# An antibody Fv against a Flavobacteriaceae copper chaperone

The target is a copper chaperone from Flavobacteriaceae, possibly just one domain of it. The site spans a helix, the loop that follows it and neighbouring strands, with the C-terminal tail alongside.

Target sequence: MRTTFEFQPKKSGINERALLDKLHNLPNIWNTTLDMDNASISFEYLTTSDLEVVRRELHELGCSVINDTGRFDIPENHP

Starting Fv: VH: QVQLQQPGAEVVKPGASVRLSCKASGYNVLYYDMNWVKQRPGQGLEWIGNIAFYSGKTNHNEKFKSKATLTADTSSSTAYMQLSSLTSDDSAVYYCARISLTRSYFLYWGQGTTLTVSS VL: DVQMTQSPASLSVSVGETVTITCRASENIINELAWYQQKQGKSPQLLVYAASNLAAGVPSRFSGSGSGTQYSLKINSLQSEDFGSYYCQHYLRRPKTFGSGTKLEIK

Modelled complex:
């Protein structure tokens, strides 16, 4: 299963390296993608309790999850 | 624009190893894993595994776990797949591929490397 | 592992015909399904994602449909550039698996 978390705050104080370190050290999470411009992450997960782990760890970084938008797929306009 | 560059062909002998490469450009490689896909004539497409550039963390299709070793070099934006103990069953086209931002389908594909294992 | 059963294996058709290719998953994949087109000597290219969404630049004569375990790709008024191979793929979980392919040949 894959989902997308949008989080706050989007400005100053989010350390990209700390975010990457956290996400890549979580068990049962893989294939993570980042969209820093829109303050979102997408990832594959094993169980629903893994989602709550990700949510908690983001909160501890100051990146509180405000939306789970994983079922809405918008065509990628990535440069 | 996103591009995944692979060498066109490799010819190797049975029992040897080979390292295939995939150079990514046009995006931040720290934000996406690199995926590898095998295509044999008549066998269709098979996902081999993925690797994160940021951490080197890998996941494999169990079928390929002992055959393929995935590595990545962030400084050159290049992912590698080493195939060991080559047999004729390993003769195939090998693609690297990147998923979309939010979904796990493969949006960008390399041109593929044709591997021929022959005596 | 989710098994993808794709049919037919090949079709011989004329320009202007309408074709339908089907994919059956061994379990509910909740529309986590993509279709790829592969022309001879080229890499696969995305046609459809999320079962029914056309990728950018894909002509409207292509349409994807289905839900649960059954999915279809339809090509209306086939054009000469549509000949090649077509693959479905689920992306629900690891391992991601592909259908065996459908080769679309000119009659």
């Amino acid at each position: 299963m894959r989902t997308t978390f949008e989080f706050q705050p989007k400005k100053s104080g989010i350390n990209e390296r700390a975010l990457l370190d956290k996400l890549h050290n979580l068990p049962n999470i893989w294939n993570t993608t980042l969209d820093m411009d829109n303050a979102s992450i997408s990832f594959e997960y094993l169980t629903t309790s893994d989602l709550e782990v990700v949510r908690r760890e983001l909160h501890e970084l100051g990146c509180s999850v405000i939306n789970d938008t994983g079922r809405f797929d918008i065509p990628e306009n990535h440069p | 624009q996103v591009q995944l560059q692979q060498p066109g062909a490799e010819v190797v002998k049975p029992g040897a190893s080979v390292r295939l490469s995939c150079k990514a450009s046009g995006y931040n490689v720290l934000y996406y894993d690199m995926n590898w896909v095998k295509q044999r004539p008549g066998q269709g497409l098979e996902w081999i595994g993925n690797i994160a550039f940021y951490s080197g963390k890998t996941n494999h299709n169990e079928k390929f776990k002992s055959k393929a070793t995935l590595t990545a070099d962030t400084s050159s934006s290049t992912a590698y797949m080493q195939l060991s103990s080559l047999t004729s069953d390993d003769s195939a086209v090998y693609y690297c591929a990147r998923i979309s931002l939010t979904r796990s389908y493969f949006l960008y594909w390399g041109q593929g490397t044709t591997l021929t294992v022959s005596s | 592992d989710v098994q993808m059963t794709q049919s037919p294996a090949s079709l011989s058709v004329s320009v202007g015909e309408t074709v339908t290719i089907t994919c059956r998953a061994s379990e509910n994949i909740i529309n986590e399904l993509a279709w790829y087109q592969q022309k001879q000597g080229k890499s696969p290219q995305l046609l459809v994602y999320a079962a029914s969404n056309l990728a950018a630049g894909v002509p409207s004569r292509f349409s994807g449909s289905g839900s649960g375990t059954q999915y279809s790709l339809k090509i209306n008024s086939l054009q000469s550039e549509d000949f090649g191979s077509y693959y479905c793929q689920h992306y629900l979980r690891r391992p991601k698996t592909f259908g065996s392919g459908t080769k679309l040949e000119i009659k």

Residues are numbered sequentially along each chain, not by an antibody numbering scheme. All structures and outcomes here are computational predictions, untested by experiment.

## CDR-H2, CDR-H1 and the target's helix and loop

The first mutant changes heavy-chain lysine 57 to arginine, and predicted binding is essentially unchanged. In CDR-H2, the lysine donates hydrogen bonds to the backbone of target Leu26 and Ile29. Arginine keeps these and also reaches Pro27, but either basic side chain seems to serve this loop. The starting design remains the running best.

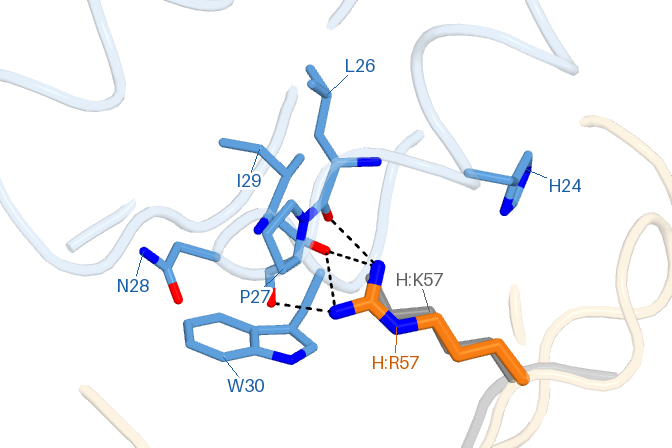
Heavy-chain lysine 57 to arginine near target Leu26, Pro27 and Ile29, with the old side chain gray, the new one orange and target residues blue. The close-ups each come from a single predicted structure, whose polar contacts are dashed; the description keeps to bonds found in a majority of the models.

Changing heavy-chain leucine 30 to proline, in CDR-H1, ranks lower. Both residues only graze target Leu20, but heavy-chain Tyr54 loses its contacts with target Asp21 and His24 and leans toward Arg17. Proline restricts the backbone, so it may act by displacing neighbouring residues.

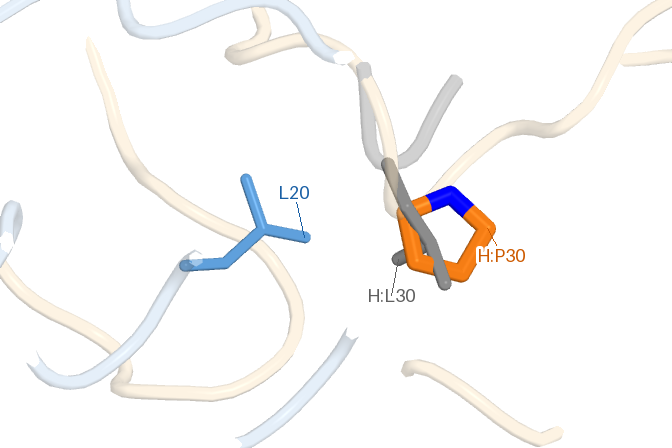
Heavy-chain leucine 30 to proline, beside target Leu20.

## Around the CDR3 loops

The next mutant combines heavy-chain asparagine 59 to glutamine, heavy-chain serine 104 to glycine and light-chain leucine 92 to phenylalanine. It ranks worse. Gln59 still rests against target Trp30, but glycine lacks the hydroxyl with which Ser104, in CDR-H3, bonds to target Glu44. Phe92, in CDR-L3, touches target Met1 without the former backbone hydrogen bond. Either loss could contribute.

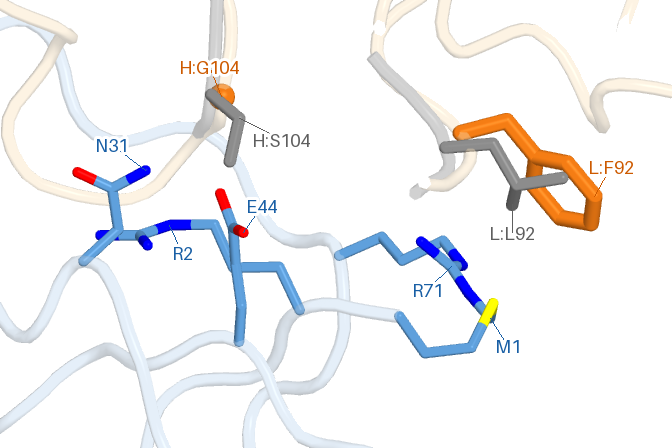
Light-chain leucine 92 to phenylalanine and heavy-chain serine 104 to glycine, with target Met1, Arg2 and Glu44.

Three heavy-chain replacements follow: lysine 57 to arginine, arginine 103 to glutamate and leucine 107 to alanine. Predicted binding is improved, and all three enter the running best. Arg57 again bonds to the target loop's backbone. In CDR-H3, Arg103 pairs with target Asp73 but also lies against the like-charged Arg71, whereas Glu103 forms a salt bridge with Arg71. Ala107 gives up leucine's contact with target Glu76. Since Arg57 alone is neutral, the gain probably involves the CDR-H3 replacements, though neither is isolated.

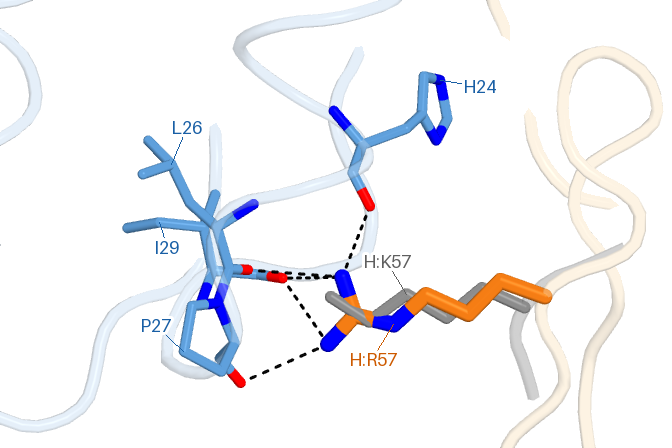
Heavy-chain lysine 57 to arginine, with target His24, Leu26, Pro27 and Ile29.

## The heavy-chain tyrosines and position 104

Heavy-chain aspartate 33 to asparagine, together with heavy-chain tyrosine 54 to aspartate, ranks far lower. The mutant has no reliable modelled placement, so only the old contacts offer clues. Asp33 makes little contact, while Tyr54 lies across target Leu20, Asp21 and His24 and hydrogen-bonds to Asp21. Trading that ring for a negative charge near Asp21 is a plausible cause.

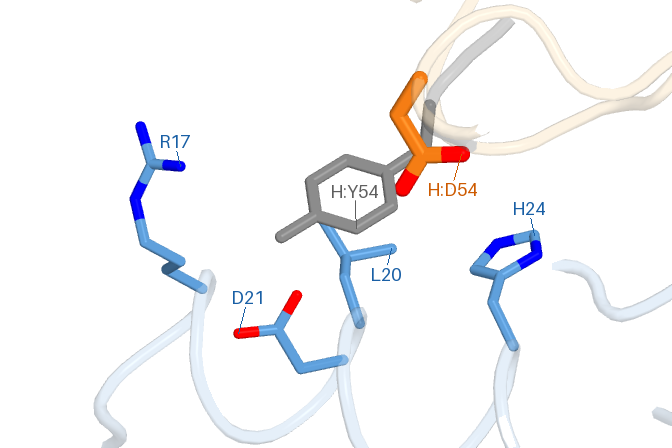
Heavy-chain tyrosine 54 to aspartate, overlaid on the earlier design's pose, with target Arg17, Leu20, Asp21 and His24.

On its own, heavy-chain tyrosine 31 to aspartate is predicted to be severely damaging, and again the docking is uncertain. This CDR-H1 tyrosine covers target Leu34 and Met36 and hydrogen-bonds to Glu16. Aspartate offers little nonpolar surface and would probably repel the glutamate.

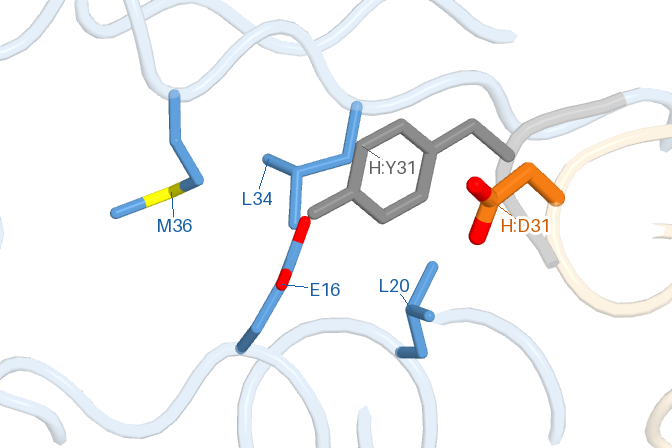
Heavy-chain tyrosine 31 to aspartate, with target Glu16, Leu20, Leu34 and Met36.

With heavy-chain serine 104 to glutamine, predicted binding is sharply reduced. Glutamine touches target Arg2 and Glu44 and bonds to Asn31, but the hydrogen bond to Glu44 disappears, as does heavy-chain Ile99's contact with Asn31. The added contacts apparently cannot make up for those lost.

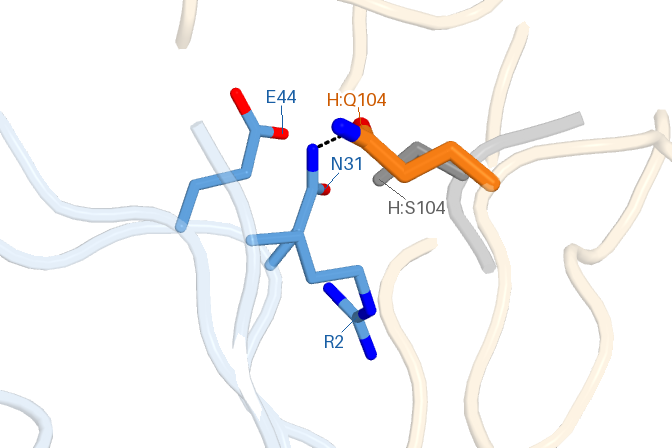
Heavy-chain serine 104 to glutamine, among target Arg2, Asn31 and Glu44.

Pairing heavy-chain serine 104 to leucine with light-chain asparagine 31 to isoleucine ranks worse. Ile31, in CDR-L1, trades a faint contact with target Arg71 for packing against Phe72. Leu104 sits among target Arg2, Asn31 and Glu44 with no hydrogen-bonding side chain. The light chain also loses contacts with Met1 and the salt bridge from its Lys96 to Glu44. Leaving that carboxylate without these partners is probably costly.

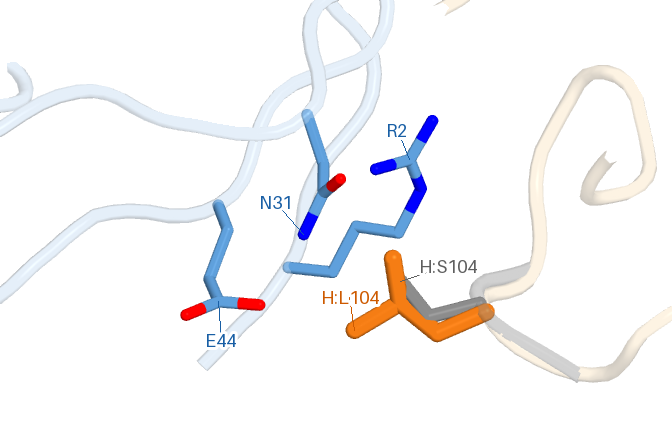
Heavy-chain serine 104 to leucine, among target Arg2, Asn31 and Glu44.

Another heavy-chain mutant carries tyrosine 31 to arginine, aspartate 33 to glutamate and arginine 57 to lysine. It ranks much lower. Arg31 forms a salt bridge with target Glu16 and still touches Leu34 and Met36. Glu33 bonds to the backbone of target Asn31 and Thr32, while Lys57 keeps only the bond to Leu26. These contacts do not explain so large a drop, although arginine may imitate the aromatic ring poorly.

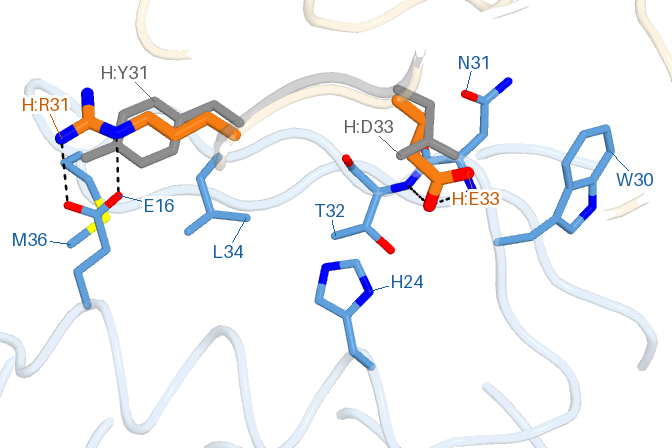
Heavy-chain tyrosine 31 to arginine and aspartate 33 to glutamate, with target Glu16, Asn31, Thr32, Leu34 and Met36.

## CDR-H3 and the light chain along the strands

Heavy-chain leucine 101 to phenylalanine is predicted to be advantageous and joins the running best. This CDR-H3 residue keeps its backbone hydrogen bonds to target Arg2, Thr33 and Ser42. Where leucine's packing is limited to Asp35, the ring spreads over Thr33, Leu34, Asp35, Ser40, Ile41 and Ser42. A broad, flat side chain seems to suit this strand surface, and the gain comes even though heavy-chain Glu103 loses its salt bridge to target Arg71.

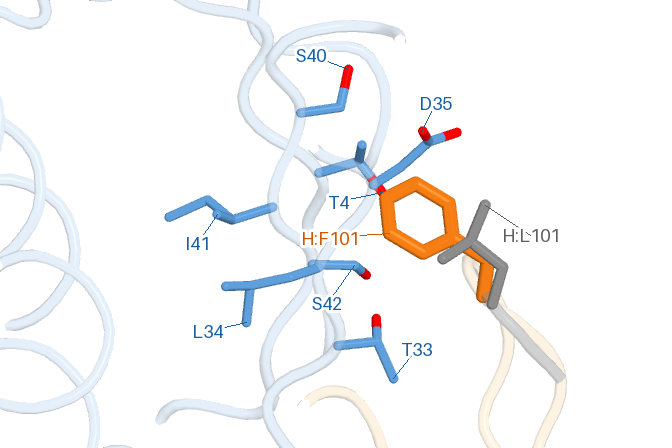
Heavy-chain leucine 101 to phenylalanine, with target Thr33, Leu34, Asp35, Ser40, Ile41 and Ser42.

Light-chain isoleucine 30 to asparagine, in CDR-L1, leaves predicted binding about the same and is not kept. Packing against target Met1 gives way to a backbone hydrogen bond with Arg71, apparently an even exchange.

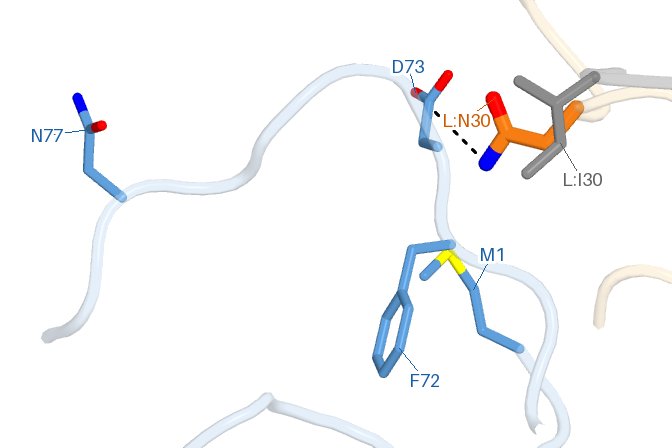
Light-chain isoleucine 30 to asparagine, with target Met1, Phe72 and Asp73.

In CDR-L3, light-chain proline 95 to threonine plus lysine 96 to arginine ranks higher, and both are carried forward. Neither residue at 95 makes a lasting target contact, and Arg96 preserves the salt bridge with target Glu44. Nearby, light-chain Arg93 gains a hydrogen bond to target Trp30, light-chain Glu32 takes over from Leu92 in bonding to the backbone of target Met1, and heavy-chain Phe101 reaches target Thr4. The loop may settle more favorably, but the two replacements cannot be credited separately.

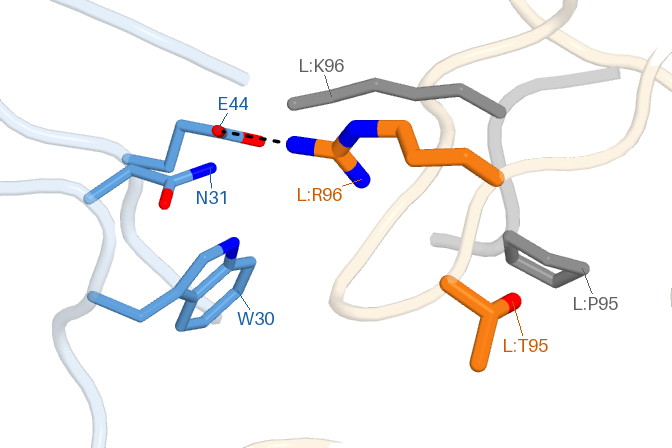
Light-chain proline 95 to threonine and lysine 96 to arginine, with target Trp30, Asn31 and Glu44.

Shortening heavy-chain glutamate 103 to aspartate is predicted to be tolerated, with no gain, so glutamate stays. Both merely brush target Arg2, which suggests that length matters little here.

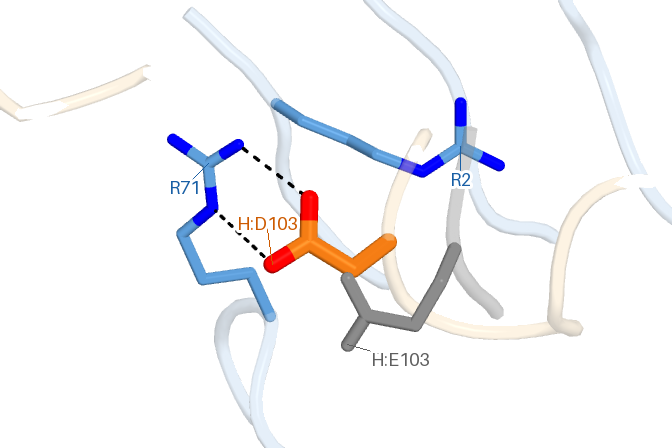
Heavy-chain glutamate 103 to aspartate, with target Arg2 and Arg71.

## CDR-H1 and the centre of the site

Heavy-chain tyrosine 31 to methionine with tyrosine 32 to isoleucine ranks far worse. Ile32 retains the contact with target Thr33. Met31 touches target Leu20, Thr33 and Leu34 but loses Glu16 and Met36. The Fv also docks differently, with heavy-chain Leu30 and Tyr54 leaving target Leu20. Tyr31 may help set the orientation, though this mutant removes both rings.

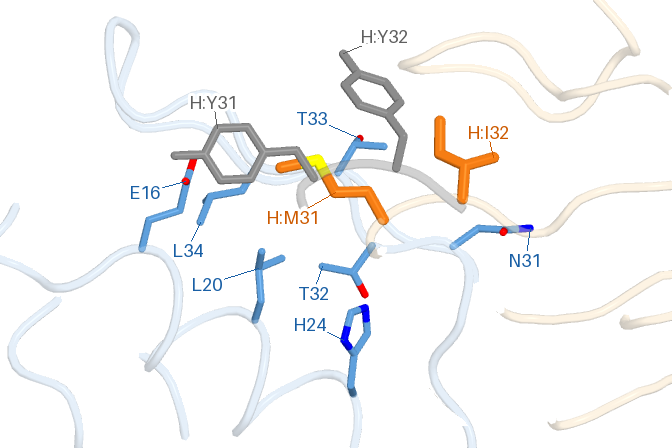
Heavy-chain tyrosine 31 to methionine and tyrosine 32 to isoleucine, with target Glu16, Leu20, Thr33 and Leu34.

Predicted binding is greatly reduced by combining heavy-chain phenylalanine 101 to leucine, heavy-chain serine 104 to arginine and light-chain arginine 94 to serine. No dependable complex emerges. The mutant removes the ring covering the strands, the hydroxyl bonded to target Glu44, and an arginine that lies against target Trp30 and bonds to the backbone of Pro27. Reverting 101 probably costs something, but the individual shares are unknown.

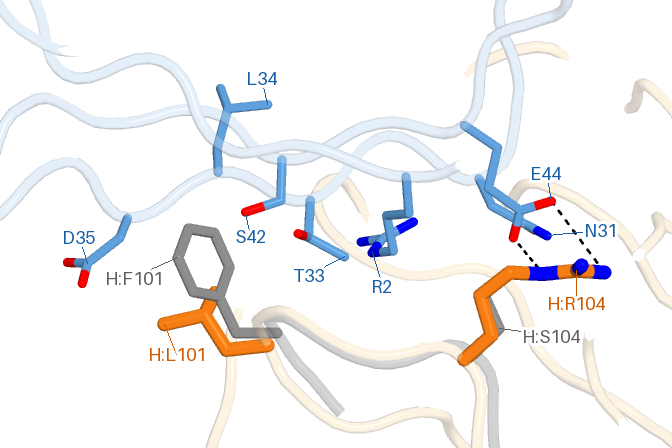
Heavy-chain phenylalanine 101 to leucine and serine 104 to arginine, with target Arg2, Thr33, Asp35, Ser42 and Glu44.

Heavy-chain serine 104 to histidine ranks about level with the running best, which keeps serine. Histidine preserves the hydrogen bond to target Glu44, adds one to Ser42 and touches Arg2, Asn31 and Phe43, while light-chain contacts with Met1 are lost. A larger residue can therefore fit, and keeping the bond to Glu44 may be what distinguishes histidine from glutamine.

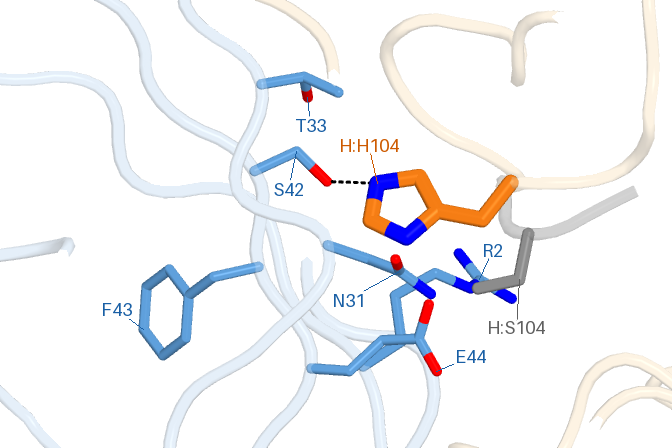
Heavy-chain serine 104 to histidine, with target Arg2, Asn31, Ser42, Phe43 and Glu44.

## The interface as a whole

The best design carries heavy-chain Arg57, Phe101, Glu103 and Ala107 with light-chain Thr95 and Arg96. It ranks far higher than the starting Fv, and its interface is predicted with confidence.

Final Fv: VH: QVQLQQPGAEVVKPGASVRLSCKASGYNVLYYDMNWVKQRPGQGLEWIGNIAFYSGRTNHNEKFKSKATLTADTSSSTAYMQLSSLTSDDSAVYYCARISFTESYFAYWGQGTTLTVSS VL: DVQMTQSPASLSVSVGETVTITCRASENIINELAWYQQKQGKSPQLLVYAASNLAAGVPSRFSGSGSGTQYSLKINSLQSEDFGSYYCQHYLRRTRTFGSGTKLEIK

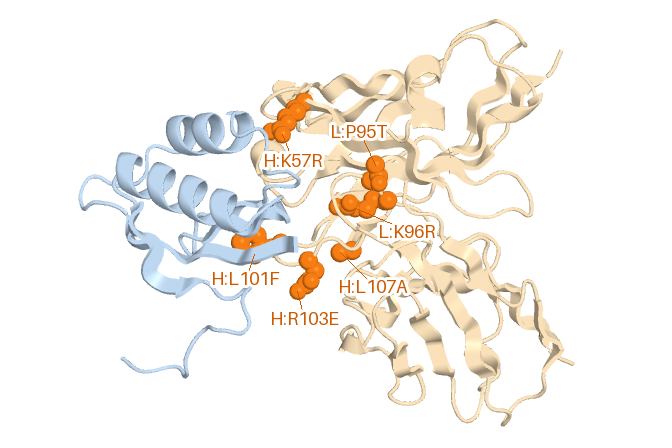
The final complex, with the target pale blue, the binder pale orange and side chains that differ from the start as orange spheres.

The predictions favor aromatic side chains at three heavy-chain positions: Tyr31 over target Leu34 and Met36 with a bond to Glu16, Phe101 across the strands, and, on less direct evidence, Tyr54 along the helix. At target Glu44, they favor a hydrogen-bonding serine or histidine at heavy-chain 104 and a basic residue at light-chain 96, best seen as arginine beside Thr95. The target's loop is met by light-chain Arg94 and either lysine or arginine at heavy-chain 57. There is some latitude at light-chain 30, and either acid serves at heavy-chain 103.

The predictions argue against proline at heavy-chain 30, acidic residues facing target Glu16 or probably Asp21, and replacements that give up Tyr31's ring or the hydrogen bond to Glu44, even when they add contacts elsewhere.